A methionine, greasy and flexible, sits on a helix among the threonines, charged side chains and nearby strands that make up this site. The target is a glycosyltransferase from Streptococcus ruminantium, possibly just one domain of it, and the binder is a nanobody. All structures and binding outcomes here come from computation, and none has been measured.

Target sequence: MITVLMATYNGSSFIVKQLESIRKQTVRANRVIILDDCSTDNTFEIVNKFIEQYSLTNWTNCRNTFNKGHYQTFIELTTMAEEGYVFFFRSG

Starting nanobody: QVQLVESGGGLVQAGGSLRLSCAASGFTSSILLMAWYRQAPGKEREWVAAINVRGGKTKYADSVKGRFTISRDNAKNTVYLQMNSLKPEDTAVYYCYVYSYTEYWGQGTQVTVSA

Here is the predicted structure of the unmutated complex.
């Protein structure tokens, strides 16, 4: 089981490049979970559009209702991962 | 209309046990995580225990490890917290927490542990 975790916060400038990097990996993740820490730019919407555009049914985009900060977001996101290999990325 | 219904709180003597439950309903997106948080008077809300819904993996705060057990009913969206060997410092309002598309909080249930 390979899980990719990504925390996002105001990452609109670079997020597409990072998502493409994950999508194009030779060893594909079984699951991708992206958690937005209440971005004030359009980062969350860009990720939603990307998932829809490529029909990425093993990708989940979810969002905090208020900014919790990078530490709390990391703890929460890592708790969402199943047993196995986990890769963590940040955007923003 | 998401609902989180907590129960099981109360007053107990040190060394005693309580079992909290939280029934979750009305979710339209998959639940990723169920957890318990607590807030003691004058302190910030802190994480206690969590369960990954899909894999069943559990995690615990160091202060409760070995004494508390989080579990889930596979047939229902109900999460439990079995609290054993309770201490006065466990006194707090305990909140059910569910993460789906966003996070949702229960109303809280008081646990009071007397010396």
């Amino acid at each position: 089981m390979i899980t990719v975790l990504m925390a996002t916060y105001n990452g609109s400038s670079f997020i597409v490049k990072q998502l493409e990097s994950i999508r194009k990996q030779t060893v594909r993740a079984n699951r991708v979970i992206i958690l937005d820490d209440c971005s004030t730019d359009n980062t969350f919407e860009i990720v939603n559009k990307f998932i829809e555009q490529y029909s990425l049914t093993n990708w989940t985009n979810c969002r905090n209702t208020f900014n919790k900060g990078h530490y709390q977001t990391f703890i929460e996101l890592t708790t969402m991962a199943e047993e196995g290999y986990v890769f963590f990325f940040r955007s923003g | 209309q998401v609902q989180l219904v907590e129960s099981g709180g109360g007053l107990v003597q040190a060394g005693g046990s309580l079992r909290l439950s939280c029934a979750a309903s009305g979710f339209t997106s998959s639940i990723l995580l169920m957890a318990w948080y607590r807030q003691a008077p004058g302190k910030e809300r802190e994480w206690v225990a969590a369960i990954n819904v899909r894999g069943g993996k559990t995690k615990y705060a160091d202060s409760v490890k070995g004494r508390f057990t989080i579990s889930r009913d596979n047939a229902k969206n109900t999460v439990y917290l079995q609290m054993n060997s309770l201490k006065p410092e466990d006194t707090a309002v305990y909140y059910c927490y569910v993460y789906s598309y966003t996070e949702y909080w229960g109303q809280g249930t008081q646990v009071t542990v007397s010396a």

Numbering runs sequentially along each chain, with no antibody scheme. That methionine is the target's Met80. Each step makes substitutions in the current lead, the best design so far, and is judged against it.

The first step changes the nanobody's CDR3: Tyr97 to Ser and Tyr99 to Gln. Tyr97 hydrogen bonds to the target's Lys68 and Glu76, while Tyr99 lies against Leu35, Cys62, Glu76 and Met80 and bonds to Arg63 and Asn64. Predicted binding is much stronger, and this becomes the current lead. Ser97 makes no lasting contact, but the nanobody's framework Tyr37 takes over the bonds to Lys68 and Glu76. Gln99 still reaches Cys62, Met80, Asn64 and the Arg63 backbone. Removing the rings may relieve crowding, though neither substitution can be credited alone.

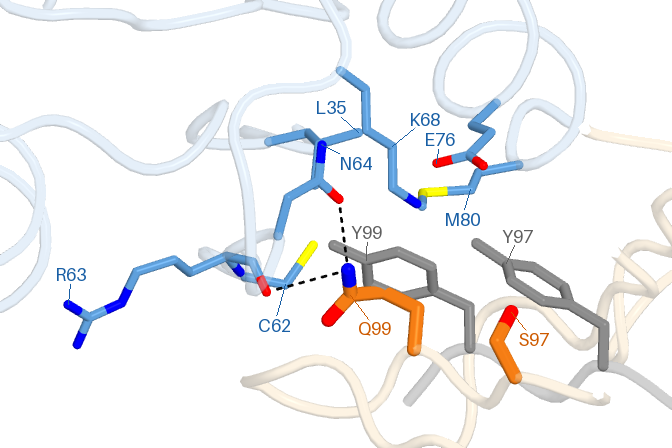
Tyr97 to Ser and Tyr99 to Gln near target Asn64, Lys68, Glu76 and Met80, with old side chains gray, new ones orange and target residues blue. In every panel, a dashed line is a polar contact in that particular model; a bond that most other predictions lack is treated as absent in the text.

Next come Leu32 to Met in CDR1 and Ile51 to Met in CDR2. Leu32 rests on the target's Thr60, Cys62 and Met80, and Ile51 only grazes Thr79. The pair is predicted to be harmless but no help, so the lead stays. Met32 trades Cys62 for Ile33 of the target, apparently an even exchange, and Met51 remains peripheral.

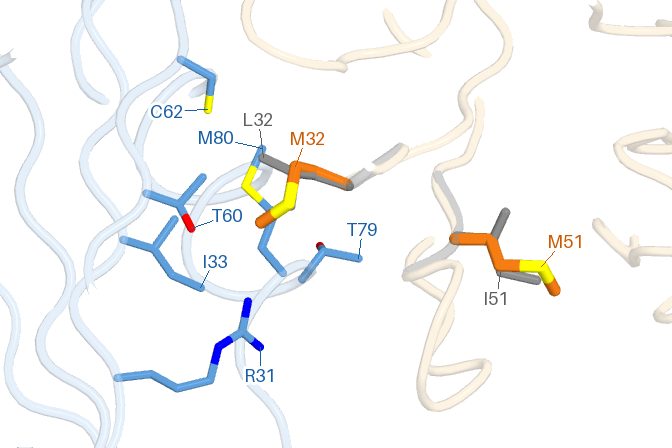
Leu32 to Met and Ile51 to Met, with target Ile33, Thr60, Cys62, Thr79 and Met80.

Leu32 to Phe puts a ring on the same patch, alongside Thr102 to Val in CDR3, where the threonine brushes the target's Arg63 and Thr65. Predicted binding is about the same, and neither is kept. Phe32 holds Thr60 and Cys62 but lets go of Met80, while Val102 hardly engages. The patch seems to accept several hydrophobic shapes.

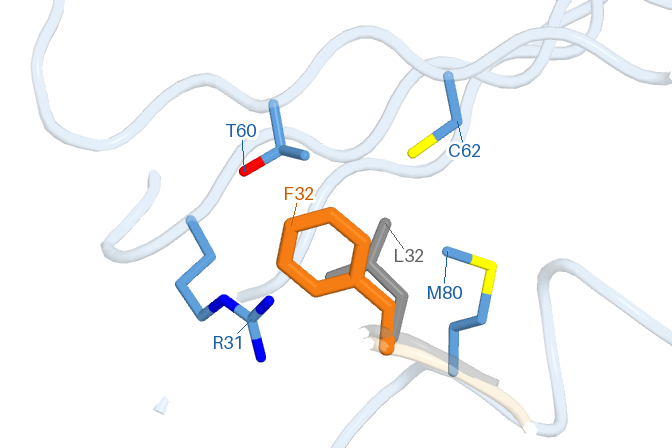
Leu32 to Phe, with target Thr60, Cys62 and Met80.

Tyr101 to Leu and Glu103 to Ser both alter CDR3. Tyr101 leans on the target's Phe44 and hydrogen bonds to Asn48. Glu103 contacts Asn64 and Thr65 and forms a salt bridge with Lys68. This variant is predicted to bind far more weakly. Both positions keep their backbone bonds to Arg63, but Leu101 misses Phe44 and Asn48, and Ser103 cannot supply the salt bridge. Either loss could be responsible.

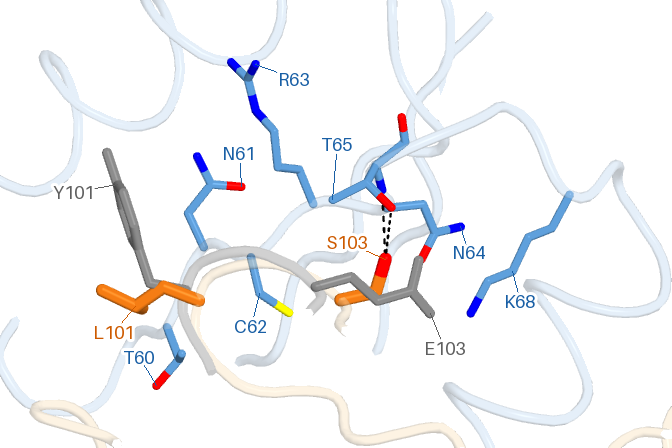
Tyr101 to Leu and Glu103 to Ser, with target Arg63, Asn64, Thr65 and Lys68.

Glu103 to His is then paired with Lys59 to Gln, replacing a lysine that bonds to the target's Thr78 and lies against Thr79. Predicted binding is much weaker. Gln59 bonds to both threonines and the Ile75 backbone, so it is not short of partners. His103 reaches Lys68, but without a negative charge, and drops the bonds to Thr65, which may be the costlier change.

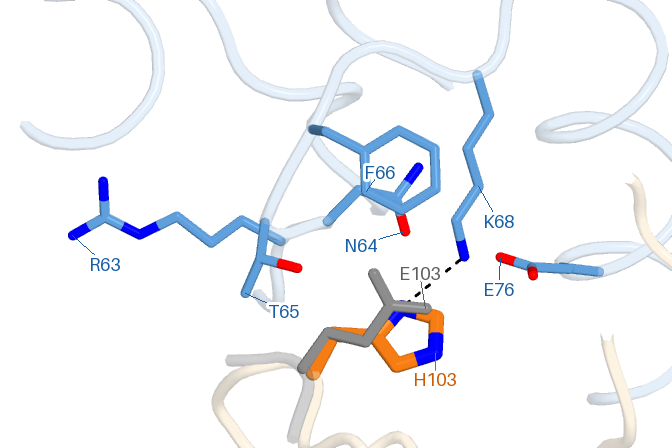
Glu103 to His, with target Asn64, Thr65 and Lys68.

The next step combines Lys57 to Ile with Gln99 to Tyr. Lys57, in CDR2, touches the target's Thr79 and bonds to the Thr78 backbone, while Gln99 links Cys62, Arg63, Asn64 and Met80. The combination is predicted to be very harmful. Ile57 keeps only Thr79. Tyr99 finds Leu35, Lys68 and Glu76 but gives up Cys62 and the Arg63 backbone, and the nanobody's Tyr101 leaves Phe44. The ring may be pushing CDR3 out of place.

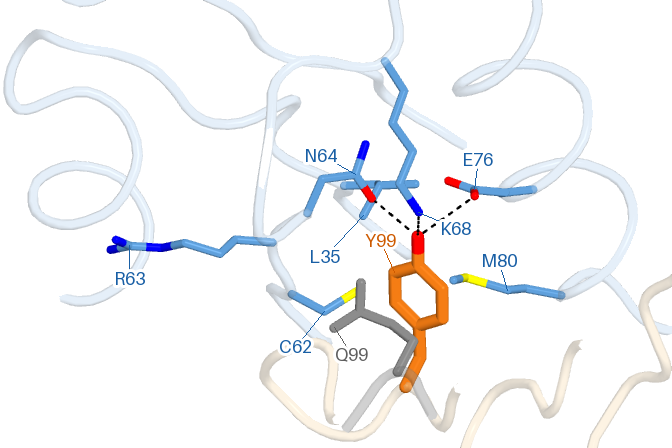
Gln99 to Tyr, with target Cys62, Arg63, Lys68 and Glu76.

Leu32 to Ser shrinks the side chain covering the target's Thr60, Cys62 and Met80, and Lys59 to Leu replaces the partner of Thr78 and Thr79. Predicted binding is far weaker. Ser32 scarcely reaches its patch, and Leu59 touches only Ile75. Lost hydrophobic cover and a lost hydrogen bond are both plausible causes.

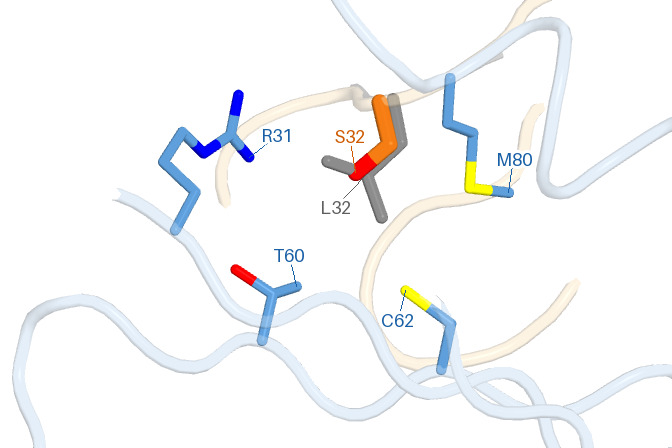
Leu32 to Ser, with target Thr60, Cys62 and Met80.

The nanobody's Leu33 sits against the target's helix at Glu76, Thr79 and Met80. Leu33 to Val comes with Tyr101 to Trp, at the contact with Phe44 and Asn48. The result is predicted to bind much more weakly. The shorter Val33 no longer reaches Glu76, and Trp101 touches both its neighbours but loses the hydrogen bond to Asn48. Both positions may need a close fit.

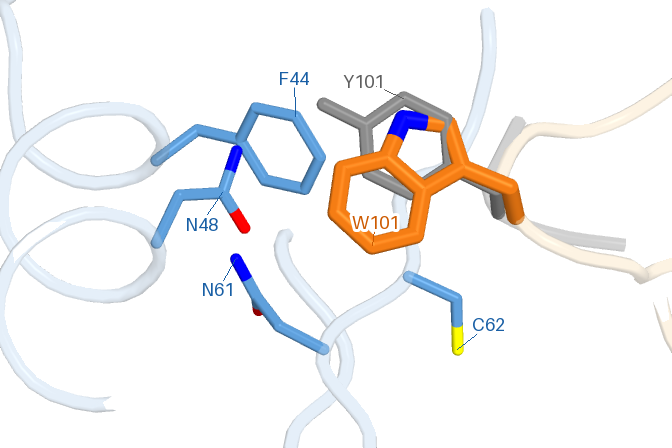
Tyr101 to Trp, with target Phe44 and Asn48.

Leu33 to Ile keeps the size of that helix contact, while Ala50 to Ile enlarges a CDR2 residue that just skims the target's Thr79. Predicted binding hardly changes, and the lead stands. Ile33 reproduces leucine's contacts, which probably explains its tolerance. Ile50 settles against Glu76 and Thr79 with no evident net benefit.

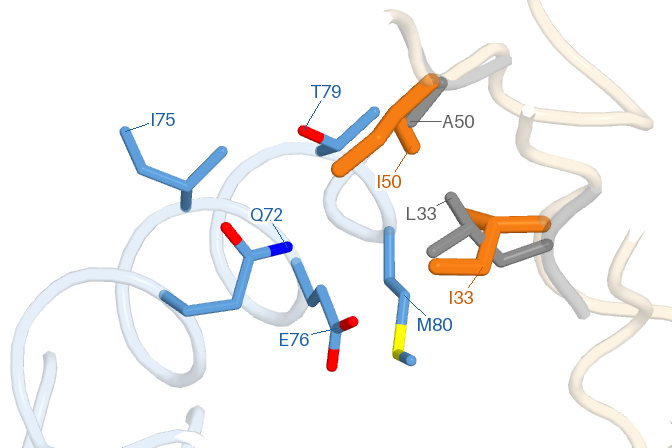
Leu33 to Ile and Ala50 to Ile, with target Glu76, Thr79 and Met80.

Leu33 to Ala trims the same helix contact, and Thr102 to Tyr adds a ring where little is touched. Together they are predicted to be very harmful. Ala33 is left with a glancing touch on the target's Met80. Tyr102 reaches Phe44, but that seems unable to offset the likely gap against the helix.

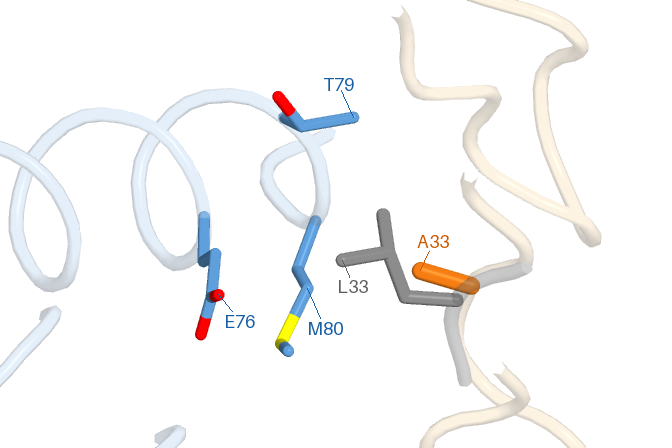
Leu33 to Ala, with target Glu76, Thr79 and Met80.

In CDR2, Ala50 to Gln joins Asn52 to Gln. Ala50 is barely involved, whereas Asn52 hydrogen bonds to the backbone of the target's Thr79 and Met80. Predicted binding is much weaker, and no reliable pose emerges. There are no new contacts to interpret, though a longer amide at 52 could plausibly overshoot those backbone partners.

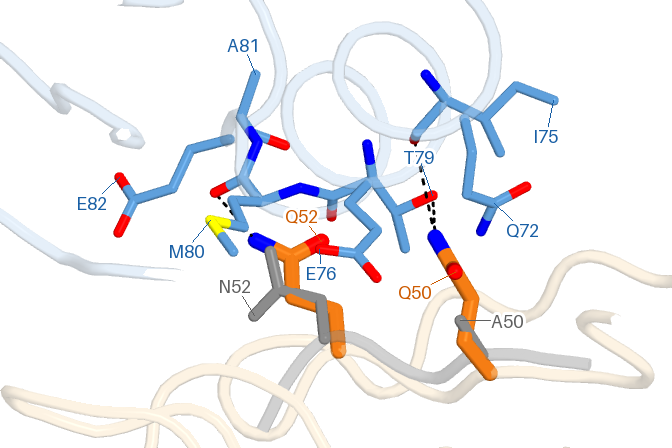
Ala50 to Gln and Asn52 to Gln, with target Glu76, Thr79, Met80 and Ala81.

Leu33 to Phe and Glu103 to Leu alter the contact with the target's helix and the salt bridge to Lys68 at once. This design is predicted to bind far more weakly, again without a trustworthy pose. A ring may be too bulky at 33, and leucine cannot pair with a charge, but both explanations are conjecture.

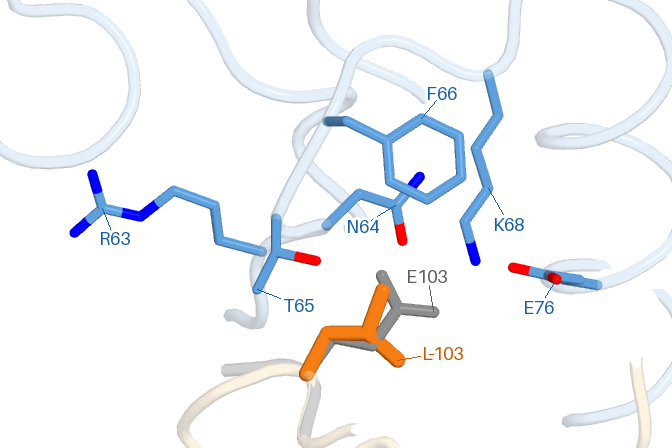
Glu103 to Leu, with the variant laid onto the earlier design's pose beside target Asn64, Thr65 and Lys68.

Leu33 to Arg brings a charge to the spot facing the target's Glu76, and Lys57 to Tyr replaces the lysine at Thr78 and Thr79. Predicted binding is weaker. Arg33 forms a salt bridge with Glu76, but also sits near the positive Lys68 and loses Thr79. Tyr57 makes only faint contact. Repulsion and poorer packing may outweigh the new ion pair.

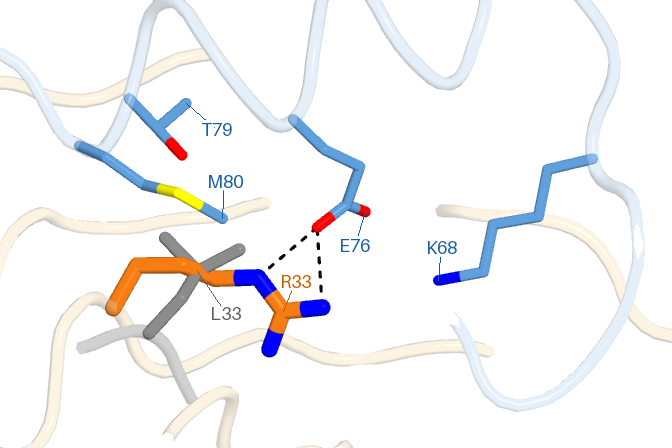
Leu33 to Arg, with target Lys68, Glu76, Thr79 and Met80.

Tyr101 to Phe removes the hydroxyl from the ring beside the target's Phe44 and Asn48, and Thr102 to Pro stiffens its lightly engaged neighbour. The pair is predicted to do considerable harm. Phe101 keeps Phe44 and adds Asn61, but loses both the Asn48 bond and the backbone pairing with Arg63. Pro102 has no stable contact and may distort the loop, so the hydroxyl cannot take all the blame.

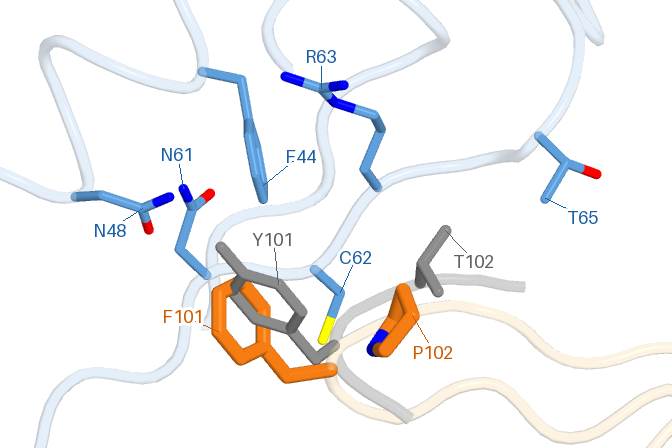
Tyr101 to Phe and Thr102 to Pro, with target Phe44, Asn48, Asn61 and Arg63.

Leu33 to Met and Lys59 to Ile both change residues that lie on the target's Thr79, the lysine also bonding to Thr78. Predicted binding is much weaker. Met33 keeps all of leucine's partners, while Ile59 loses the Thr78 bond and the nanobody's Leu32 slips off Met80. The contacts hint at position 59 without clearing the methionine.

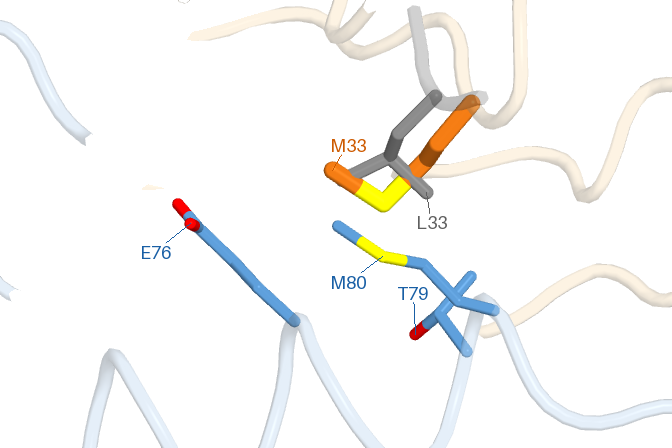
Leu33 to Met, with target Glu76, Thr79 and Met80.

Two earlier substitutions now meet: Leu32 to Met, on the target's Thr60, Cys62 and Met80, and Lys57 to Ile, at Thr78 and Thr79. The design is predicted to bind more tightly and becomes the current lead. Met32 again swaps Cys62 for the target's Ile33, Ile57 rests on Thr79, and the nanobody's Lys59 gains Ile75. Better hydrophobic packing is a possible reason, although neither substitution is tested alone. Ile57's presence here also points to Tyr99 as the likelier problem in their earlier pairing.

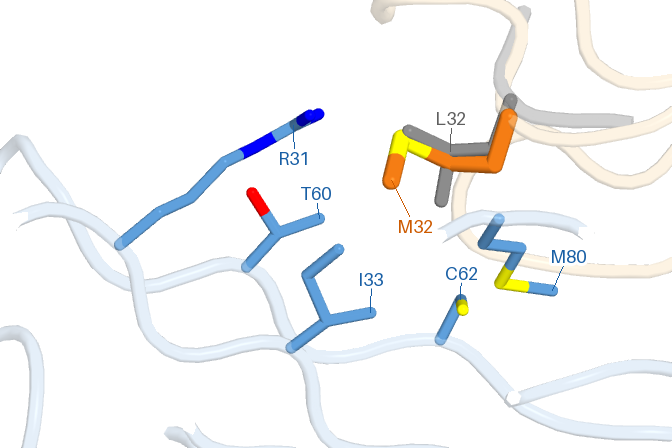
Leu32 to Met, with target Ile33, Thr60, Cys62 and Met80.

Ser29 to Phe in CDR1 and Ser97 to Leu in CDR3 replace serines with no consistent target contact. Predicted binding is essentially unchanged, and neither is carried forward. Phe29 still finds no partner, and Leu97 only brushes the target's Lys68 and Glu76. Added bulk seems to achieve little with so little to rest on.

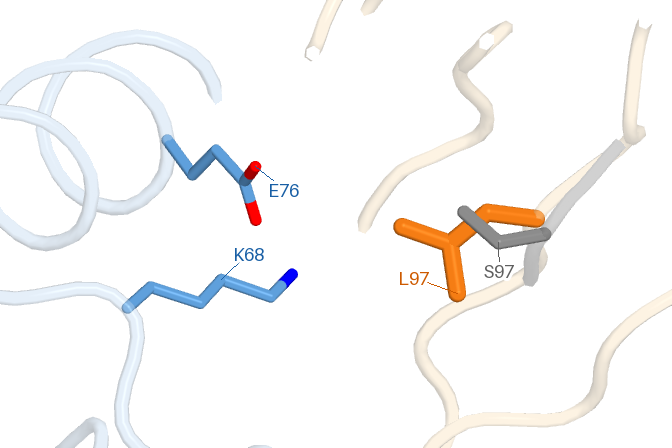
Ser97 to Leu, with target Lys68 and Glu76.

Ala50 to Tyr and Gln99 to Trp place rings at the light touch on the target's Thr79 and in the slot between Cys62, Asn64 and Met80. The variant is predicted to bind much more weakly. Tyr50 bonds to Gln72 and Glu76, and Trp99 packs widely but loses glutamine's bonds to Arg63 and Asn64. The extra contacts may come at the price of crowding.

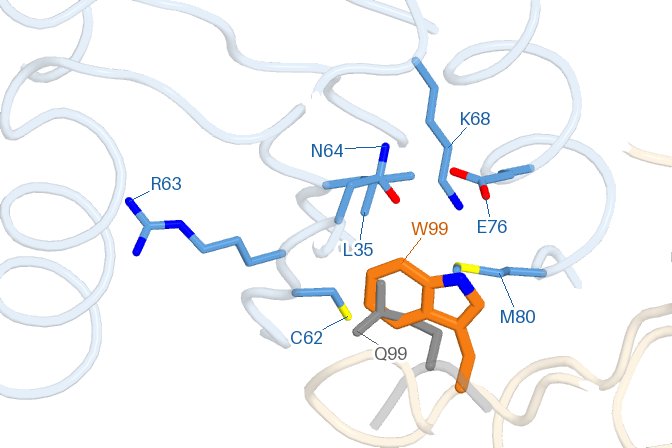
Gln99 to Trp, with target Leu35, Cys62, Arg63, Asn64 and Met80.

The best design overall carries Leu32 to Met, Lys57 to Ile, Tyr97 to Ser and Tyr99 to Gln. Its modelled interface is confident, and its predicted binding is far stronger than the starting nanobody's.

Final nanobody: QVQLVESGGGLVQAGGSLRLSCAASGFTSSIMLMAWYRQAPGKEREWVAAINVRGGITKYADSVKGRFTISRDNAKNTVYLQMNSLKPEDTAVYYCSVQSYTEYWGQGTQVTVSA

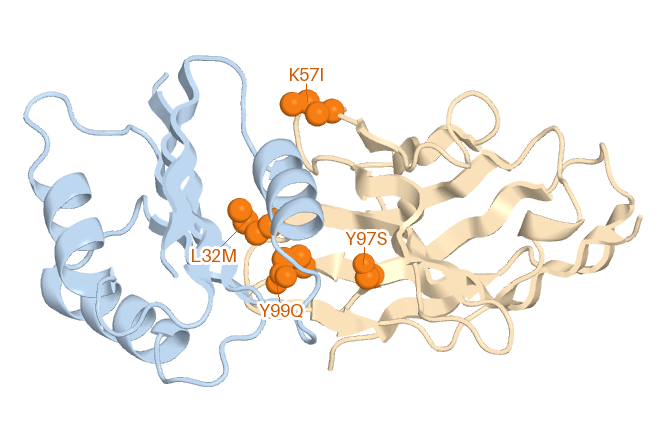
The final complex, with the target pale blue, the nanobody pale orange and side chains that differ from the start as orange spheres.

Because substitutions come in pairs, preferences at single positions are inferences. Around the target's Thr79 and Met80, the predictions favor hydrophobic cover from the nanobody: Met at 32 (Leu or Phe is tolerated), Leu or Ile at 33, and Ile at 57 alongside Met32. They also favor keeping Asn52 against the target's backbone and Lys59 bonded to Thr78.

Along the target's stretch from Arg63 to Lys68, they favor polar partners and intact backbone pairing. That means a slim Gln99 for Arg63 and Asn64, Tyr101 reaching across to Phe44 and Asn48, and a negative Glu103 for Thr65 and Lys68. A nonaromatic residue at 97 goes with framework Tyr37 bonding to Lys68 and Glu76.

The predictions argue against small residues at 32 or 33, a ring or positive charge at 33, large rings at 99, proline at 102, and replacing Lys59, Tyr101 or Glu103. Extra bulk at 29 or 50 brings no predicted gain.